Nanobody design against a DUF429 domain-containing protein

The target is a DUF429 domain-containing protein from Gemmatimonadetes.

Target sequence: MHDGRRFVAGIDGCKRGWVVVLLELDPDRNLADESWRVVPSFEYVLRLPEEPRFLGVDLPIGLPNVAVPGGRTCDREARRLLGRKRGSSVFAPPVRAVLSADSYTKALALNRASSRHAIGLSRQVYNLVPKLREVHDTMTPILQGRVREVHPELSFMTMNGDRPLAHSKRTAAGKAQRLALLEHHFCRLAEALDWVRSEPAGEDDVIDAYAAAWSAWRMARGRAHYIPEQLQMDSRGLRMGIWY

Starting nanobody, numbered sequentially rather than by an antibody scheme: QVQLQESGGGLVQAGGSLRLSCAASGSDFIIIVAGWYRQAPGKEREFVAGISNNGQTFYADSVKGRFTISRDNAKNTVYLQMNSLKPEDTAVYYCAVEAAPSSGTWRSYADSYEYWGQGTQVTVSS

Here is the predicted structure of the unmutated complex.
Amino acid sequence: MHDGRRFVAGIDGCKRGWVVVLLELDPDRNLADESWRVVPSFEYVLRLPEEPRFLGVDLPIGLPNVAVPGGRTCDREARRLLGRKRGSSVFAPPVRAVLSADSYTKALALNRASSRHAIGLSRQVYNLVPKLREVHDTMTPILQGRVREVHPELSFMTMNGDRPLAHSKRTAAGKAQRLALLEHHFCRLAEALDWVRSEPAGEDDVIDAYAAAWSAWRMARGRAHYIPEQLQMDSRGLRMGIWY
Amino acid sequence: QVQLQESGGGLVQAGGSLRLSCAASGSDFIIIVAGWYRQAPGKEREFVAGISNNGQTFYADSVKGRFTISRDNAKNTVYLQMNSLKPEDTAVYYCAVEAAPSSGTWRSYADSYEYWGQGTQVTVSS
């Protein structure tokens, strides 16, 4: 057994499952190795044989019952931190009732009916419902001690001296900025990008999973930040907050 | 390190009641979240009830209205009052806590760990 070794993980969804970036840490919490894989479901993420102490997951954990403008308190705070350029990367998740919807029309109606604001639901957010369902079928309050929400743009902001990145990850310049930041911390990024070419996942899924893993590494070193200031919980006792 | 001691399990007739206790011991810690989980033979462990450090309580749909979770912070003990028990409630019940050093804030939960009890059997006869 690897009693003297510790792992943390970064997790990002992809079309056919979840990209996992694993960081092996030495006893002083310095990076010893990097590895990666795609797993088919969140159940496999929770049962990784490496047993990561912290898993940084790029997906909302904890869902409100009532939709409000701007989403959860942590979503609004993340947008404030990211500013005008990057704040659009933070979406409001659906209300919990949406997880039972079997169509976009039903999901939209449930989200609108949850409050006086009649807040809708984009198709992009609806496309995350299968992943949100996987997570919320298995998450419990105790698991949040190790399975923690991250947002890669907050991770990159922190790598960049607390300054949000100037360019969108969808542009060549934005991708180059993110790769350059990751290259300061990681030695095997190019190998991971080569590996993903043969997987049911994209390069941005690997880049986001690496950013999430970096924030999980900060958790292991006791340096991660958490928003919002005041703790918020959903109706199942899940903390609604973002680590970075 | 935190150690958990569960008690209160046993055999009870359907419609009866049991109270489970989970005493947490150790040096200089706070409980961030506590909960009860159960596992019936051949089934996966499932969430039953939880209580946060601010006293907010949470229940699985299958036990809502019948079970009540509470905690005594002075004793570092978590309770599960189980009323109107059904044969379907038969399982091994596990206490679990997320605990952190007492000097930490909720923002310092990076030093938290999850701790599990050994489990206590609850058997509900018809």

Every structure and binding effect described here is a computer prediction, not a measurement.

Trial 1. F58Q is expected to reduce affinity. In the starting design, F58 in CDR2 lies against M233, R236 and G237 of a target loop, whereas the variant cannot be placed on the target with confidence. A flat aromatic ring can cover a methionine, the aliphatic stem of an arginine and the exposed backbone of a glycine. Flexible, polar glutamine probably covers this surface less well. The starting design remains the parent sequence.

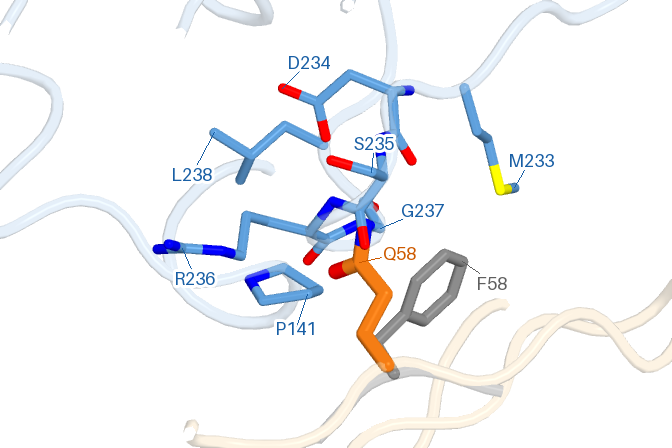
F58Q laid onto the earlier pose near target M233, R236 and G237, with the old side chain gray, the new one orange and target residues blue. These views use one predicted model apiece and draw its polar contacts as dashes; the text follows the consensus of the predictions, so the two can differ.

Trial 2. With I32Q, predicted binding is much weaker. I32, in CDR1, only grazes the target's R239, yet the variant has no reliable binding mode. So marginal a contact does not explain the loss. The isoleucine may instead support the shape of the nanobody's own loops, and it stays.

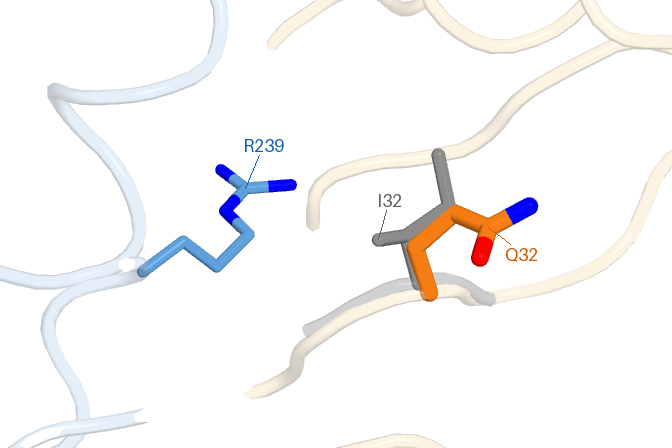
I32Q laid onto the earlier pose beside target R239.

Trial 3. The CDR3 pair A96F/S112D is computed to be strongly unfavorable. In the parent sequence, A96 touches the target's I142, while S112 hydrogen-bonds to target R53 through its backbone and also to R148. The variant's placement is uncertain. Aspartate might seem a natural partner for two arginines, but it could disturb the local geometry, and phenylalanine may be too large for the space against I142. The two effects cannot be separated, and neither mutation is kept.

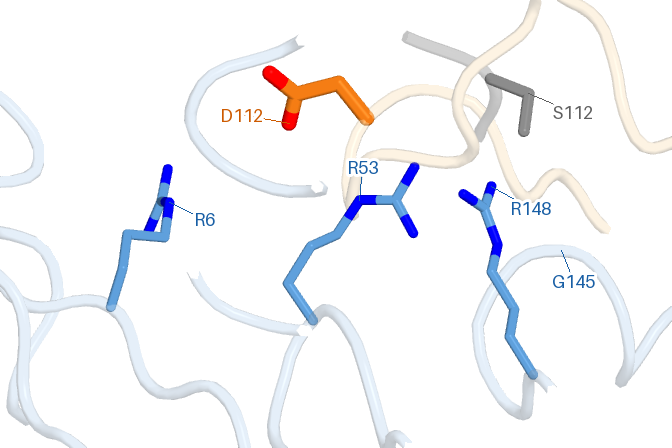
S112D laid onto the earlier pose among target R53, G145 and R148.

Trial 4. E114S lowers predicted affinity. E114 in CDR3 does two jobs: it rests against the target's I142 and forms a salt bridge with R146 in the same helical stretch. No dependable pose emerges for the variant. Serine has neither the reach nor the charge of glutamate, so it likely gives up both interactions, and E114 is retained.

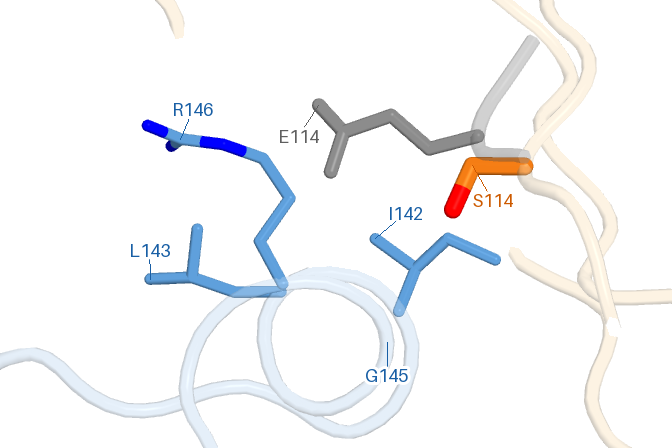
E114S beside target I142 and R146.

Trial 5. N53W/A96Y is expected to hurt. The nanobody's N53, in CDR2, makes only glancing contact with target L231, and A96 sits against target I142. The double mutant has no well-defined position on the target and is dropped. As in trial 3, an aromatic ring at position 96 accompanies a loss, which suggests limited room there, although the new tryptophan could equally be responsible.

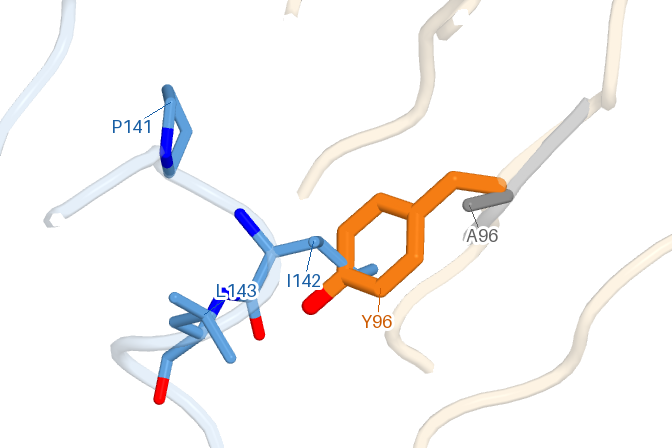
A96Y laid onto the earlier pose next to target P141, I142 and L143.

Trial 6. Predicted binding is weaker with S112R. The serine's hydrogen bonds to target R53 and R148 give way to a complex that cannot be modelled with confidence. Arginine brings a long, positively charged side chain to a spot already flanked by two target arginines, so crowding and repulsion are both plausible. The parent sequence is unchanged.

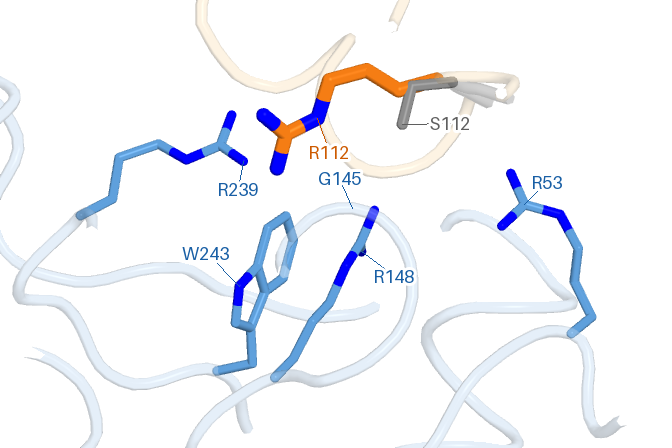
S112R near target R53 and R148.

Trial 7. A110H is expected to enhance affinity. A110 in CDR3 contacts the target's M219. Histidine instead lies against target G222 and A224 and forms a hydrogen bond with the A224 backbone. Those two residues are small, which probably lets a ring approach the main chain, where its nitrogen can find a polar partner that a methyl group cannot use. This variant becomes the parent sequence.

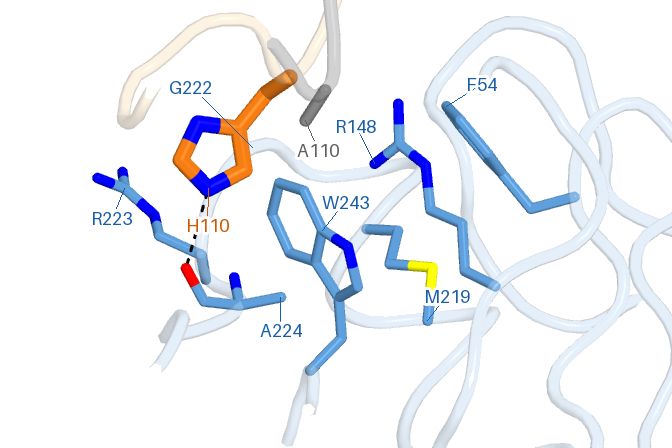
A110H with target M219, G222 and A224.

Trial 8. For Y109N/S112R, predicted affinity is much lower. In the parent sequence, the backbone of Y109 in CDR3 hydrogen-bonds to target R148, and S112 bonds to target R53 and R148. The variant finds no convincing pose. S112R was already unfavorable alone, and the larger drop here hints that removing the ring at 109 adds a cost, though the two trials have different parent sequences. Both mutations are discarded.

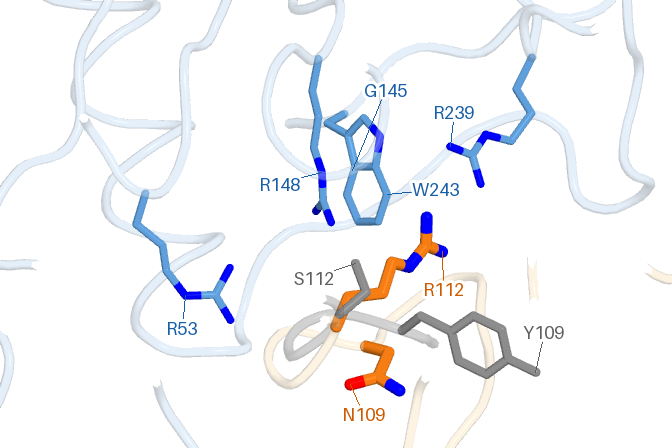
Y109N/S112R near target R53, R148 and W243.

Trial 9. Y109W gives higher predicted affinity. Where tyrosine offered a backbone hydrogen bond to target R148, tryptophan nestles against target Y226, L231 and W243. Its broad indole ring seems well suited to this aromatic and aliphatic patch. The surroundings shift too: the nanobody's H110 takes up a backbone hydrogen bond to R148, and its D61 and D111 gain salt bridges to target R236 and R53, respectively. Meanwhile, its F58 loses contact with target S235, and its W106 with Y226. The benefit may therefore reflect the whole rearrangement. W109 joins H110 in the parent sequence.

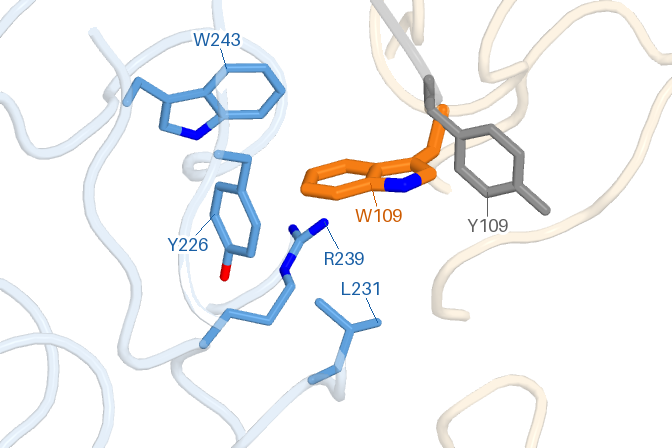
Y109W against target Y226, L231 and W243.

Trial 10. H110A/S112G is expected to hurt badly. At this stage H110 touches the target's W243 and bonds through its backbone to R148, while the S112 backbone bonds to target R53. The variant's binding mode is unresolved. Alanine undoes the favorable mutation of trial 7, and glycine may loosen CDR3, since even backbone hydrogen bonds depend on a loop holding its shape. The share of each is unknown, and neither is carried forward.

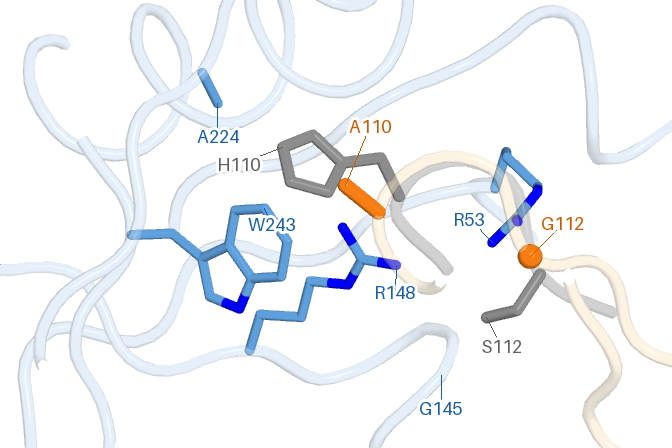
H110A/S112G with target R53, R148, A224 and W243.

Trial 11. Y59G/E98S greatly reduces predicted affinity. E98 in CDR3 lies against the target's G145 and forms a salt bridge with R239, whereas Y59 in CDR2 has no persistent target contact. The variant cannot be positioned reliably and is set aside. Losing the charge pair is an obvious candidate, but replacing a tyrosine with glycine could also destabilize the nanobody itself.

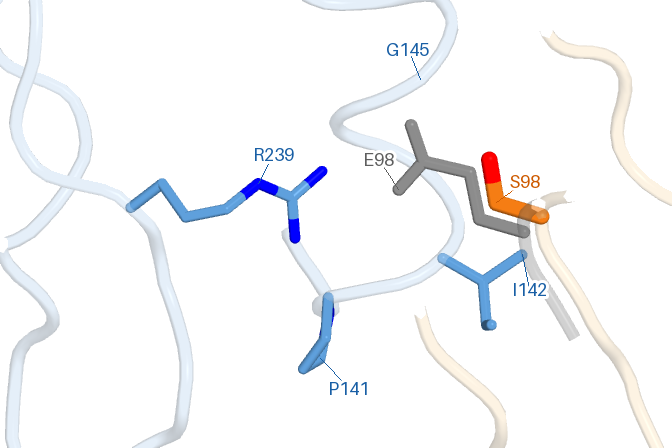
E98S near target G145 and R239.

Trial 12. Predicted binding is weaker for S108Y/W109F. Position 108, in CDR3, makes no lasting target contact as either serine or tyrosine. F109 keeps the contacts with target Y226 and W243 and adds a backbone hydrogen bond to R148, but no longer reaches L231. Elsewhere, the nanobody's Y37 and F47 gain contacts with target T140, and its F58 with S235, while its D111 loses the salt bridge to R53 and its W116 leaves I142. These mixed changes do not single out a cause, and the parent sequence stands.

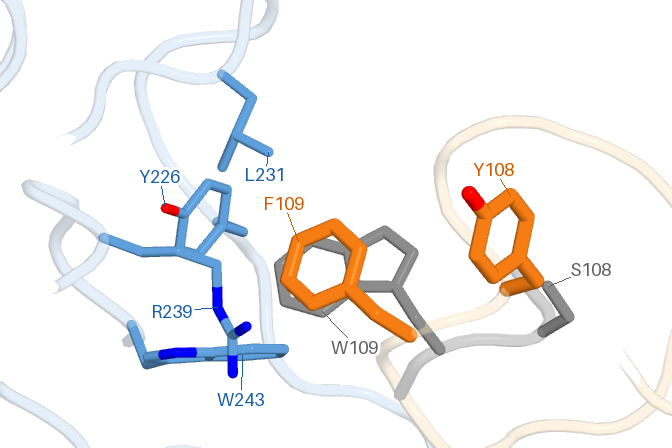
S108Y/W109F near target Y226, L231 and W243.

Trial 13. S112T is computed to be unfavorable. Threonine preserves the backbone hydrogen bond to target R53, but its neighbors move. The nanobody's E98, W109 and H110 lose contact with target G145, Y226 and W243, respectively, while its W106 regains Y226 and H110 bonds to the G222 backbone. One added methyl group appears enough to reseat CDR3. Together with the earlier variants at 112, this suggests a position sensitive to size and backbone shape, and serine stays.

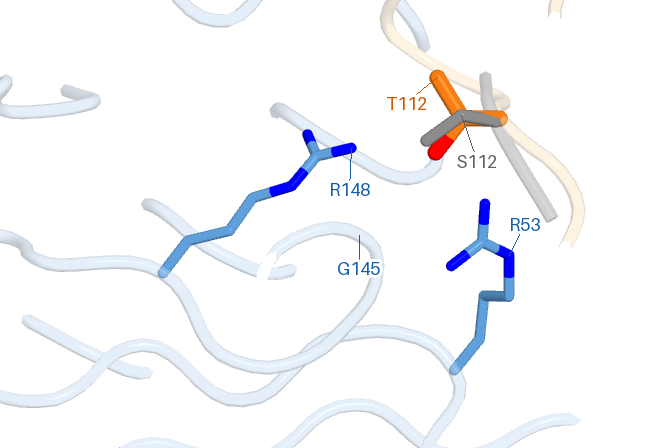
S112T among target R53, G145 and R148.

Trial 14. V33I/Y113E is expected to help. In CDR1, isoleucine keeps valine's contact with the target's P141, and its extra carbon may fit the proline ring more snugly. In CDR3, Y113 lay against target R53, which E113 only brushes. A negative charge could suit this arginine-rich area, but no salt bridge from E113 is seen. The nanobody's F47 gains contact with target T140, while its E98 loses G145, H110 loses its bond to R148, and D111 loses its salt bridge to R53. The contacts do not clearly account for the gain, and neither mutation can be credited alone. Both enter the parent sequence.

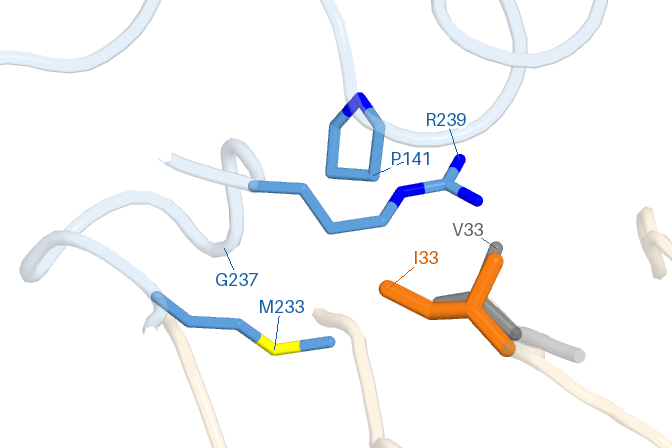
V33I beside target P141, M233, G237 and R239.

Trial 15. W109F leaves predicted affinity essentially unchanged. In the current parent sequence, W109 touches only the target's W243, whereas F109 reaches Y226, L231 and W243. Touching more residues evidently need not mean stronger predicted binding, and either ring seems adequate here. This casts suspicion on S108Y in trial 12, although the background has changed since then. W109 is kept.

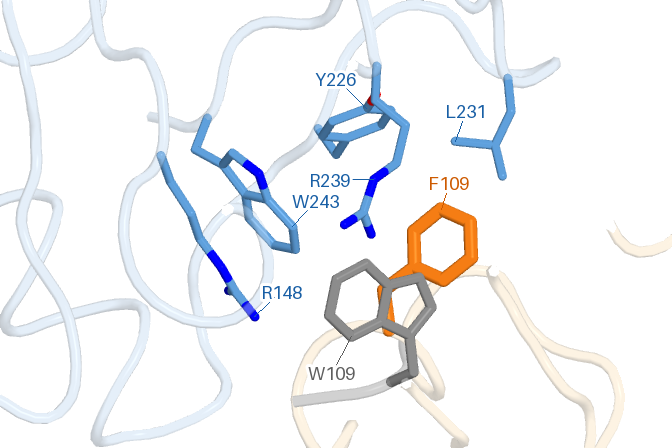
W109F with target Y226, L231 and W243.

Trial 16. With I33P, predicted affinity is far lower. I33 rests on the target's P141, and the proline variant has no trustworthy pose. Proline is nonpolar too, but it lacks a backbone NH and restricts the main chain, so it probably distorts this end of CDR1 in a way that valine and isoleucine do not. The mutation is rejected.

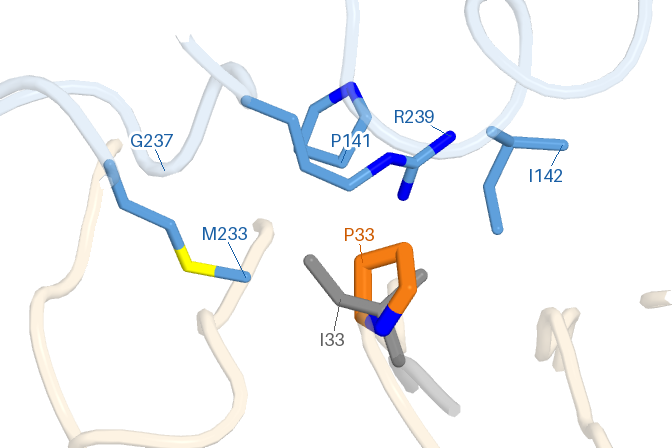
I33P near target P141 and I142.

The best design overall comes from trial 14 and carries V33I/Y109W/A110H/Y113E. Its predicted binding is much stronger than that of the starting design, and its interface is modelled with moderate confidence.

Final sequence: QVQLQESGGGLVQAGGSLRLSCAASGSDFIIIIAGWYRQAPGKEREFVAGISNNGQTFYADSVKGRFTISRDNAKNTVYLQMNSLKPEDTAVYYCAVEAAPSSGTWRSWHDSEEYWGQGTQVTVSS

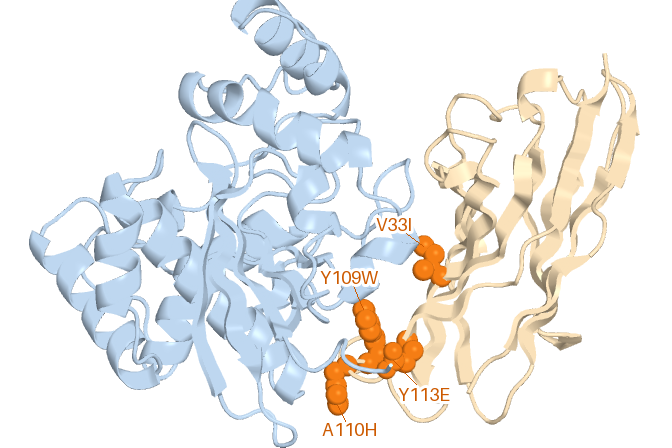
The whole final complex, with the target pale blue, the nanobody pale orange and side chains that differ from the start as orange spheres.

The predictions favor a binder that surrounds the target's T140, P141 and I142 with largely nonpolar side chains. The nanobody does this with I33, A96 and the framework residues Y37, F47 and W116. They also favor aromatic rings on two other patches: F58 on the target's M233 to G237 loop, and tryptophan or phenylalanine at 109 against target W243, with the nanobody's W106 on nearby Y226. Histidine is preferred to alanine at 110, although its contacts vary between models and none is steady in the final one.

Around these patches, the predictions favor acidic partners for the target's arginines. The nanobody's E114 pairs with R146, E98 with R239, D61 with R236 and E44 with R47, though only E114 was tested alone. Position 112, whose backbone bonds to target R53, fares best as serine, and I32 is worth keeping despite its slight contact. The models argue against glutamine at 32 or 58, proline at 33, serine at 114, and arginine or even threonine at 112. Less certainly, because these came in pairs, they also disfavor bulky rings at 96 and removing the acid at 98 or the ring at 109.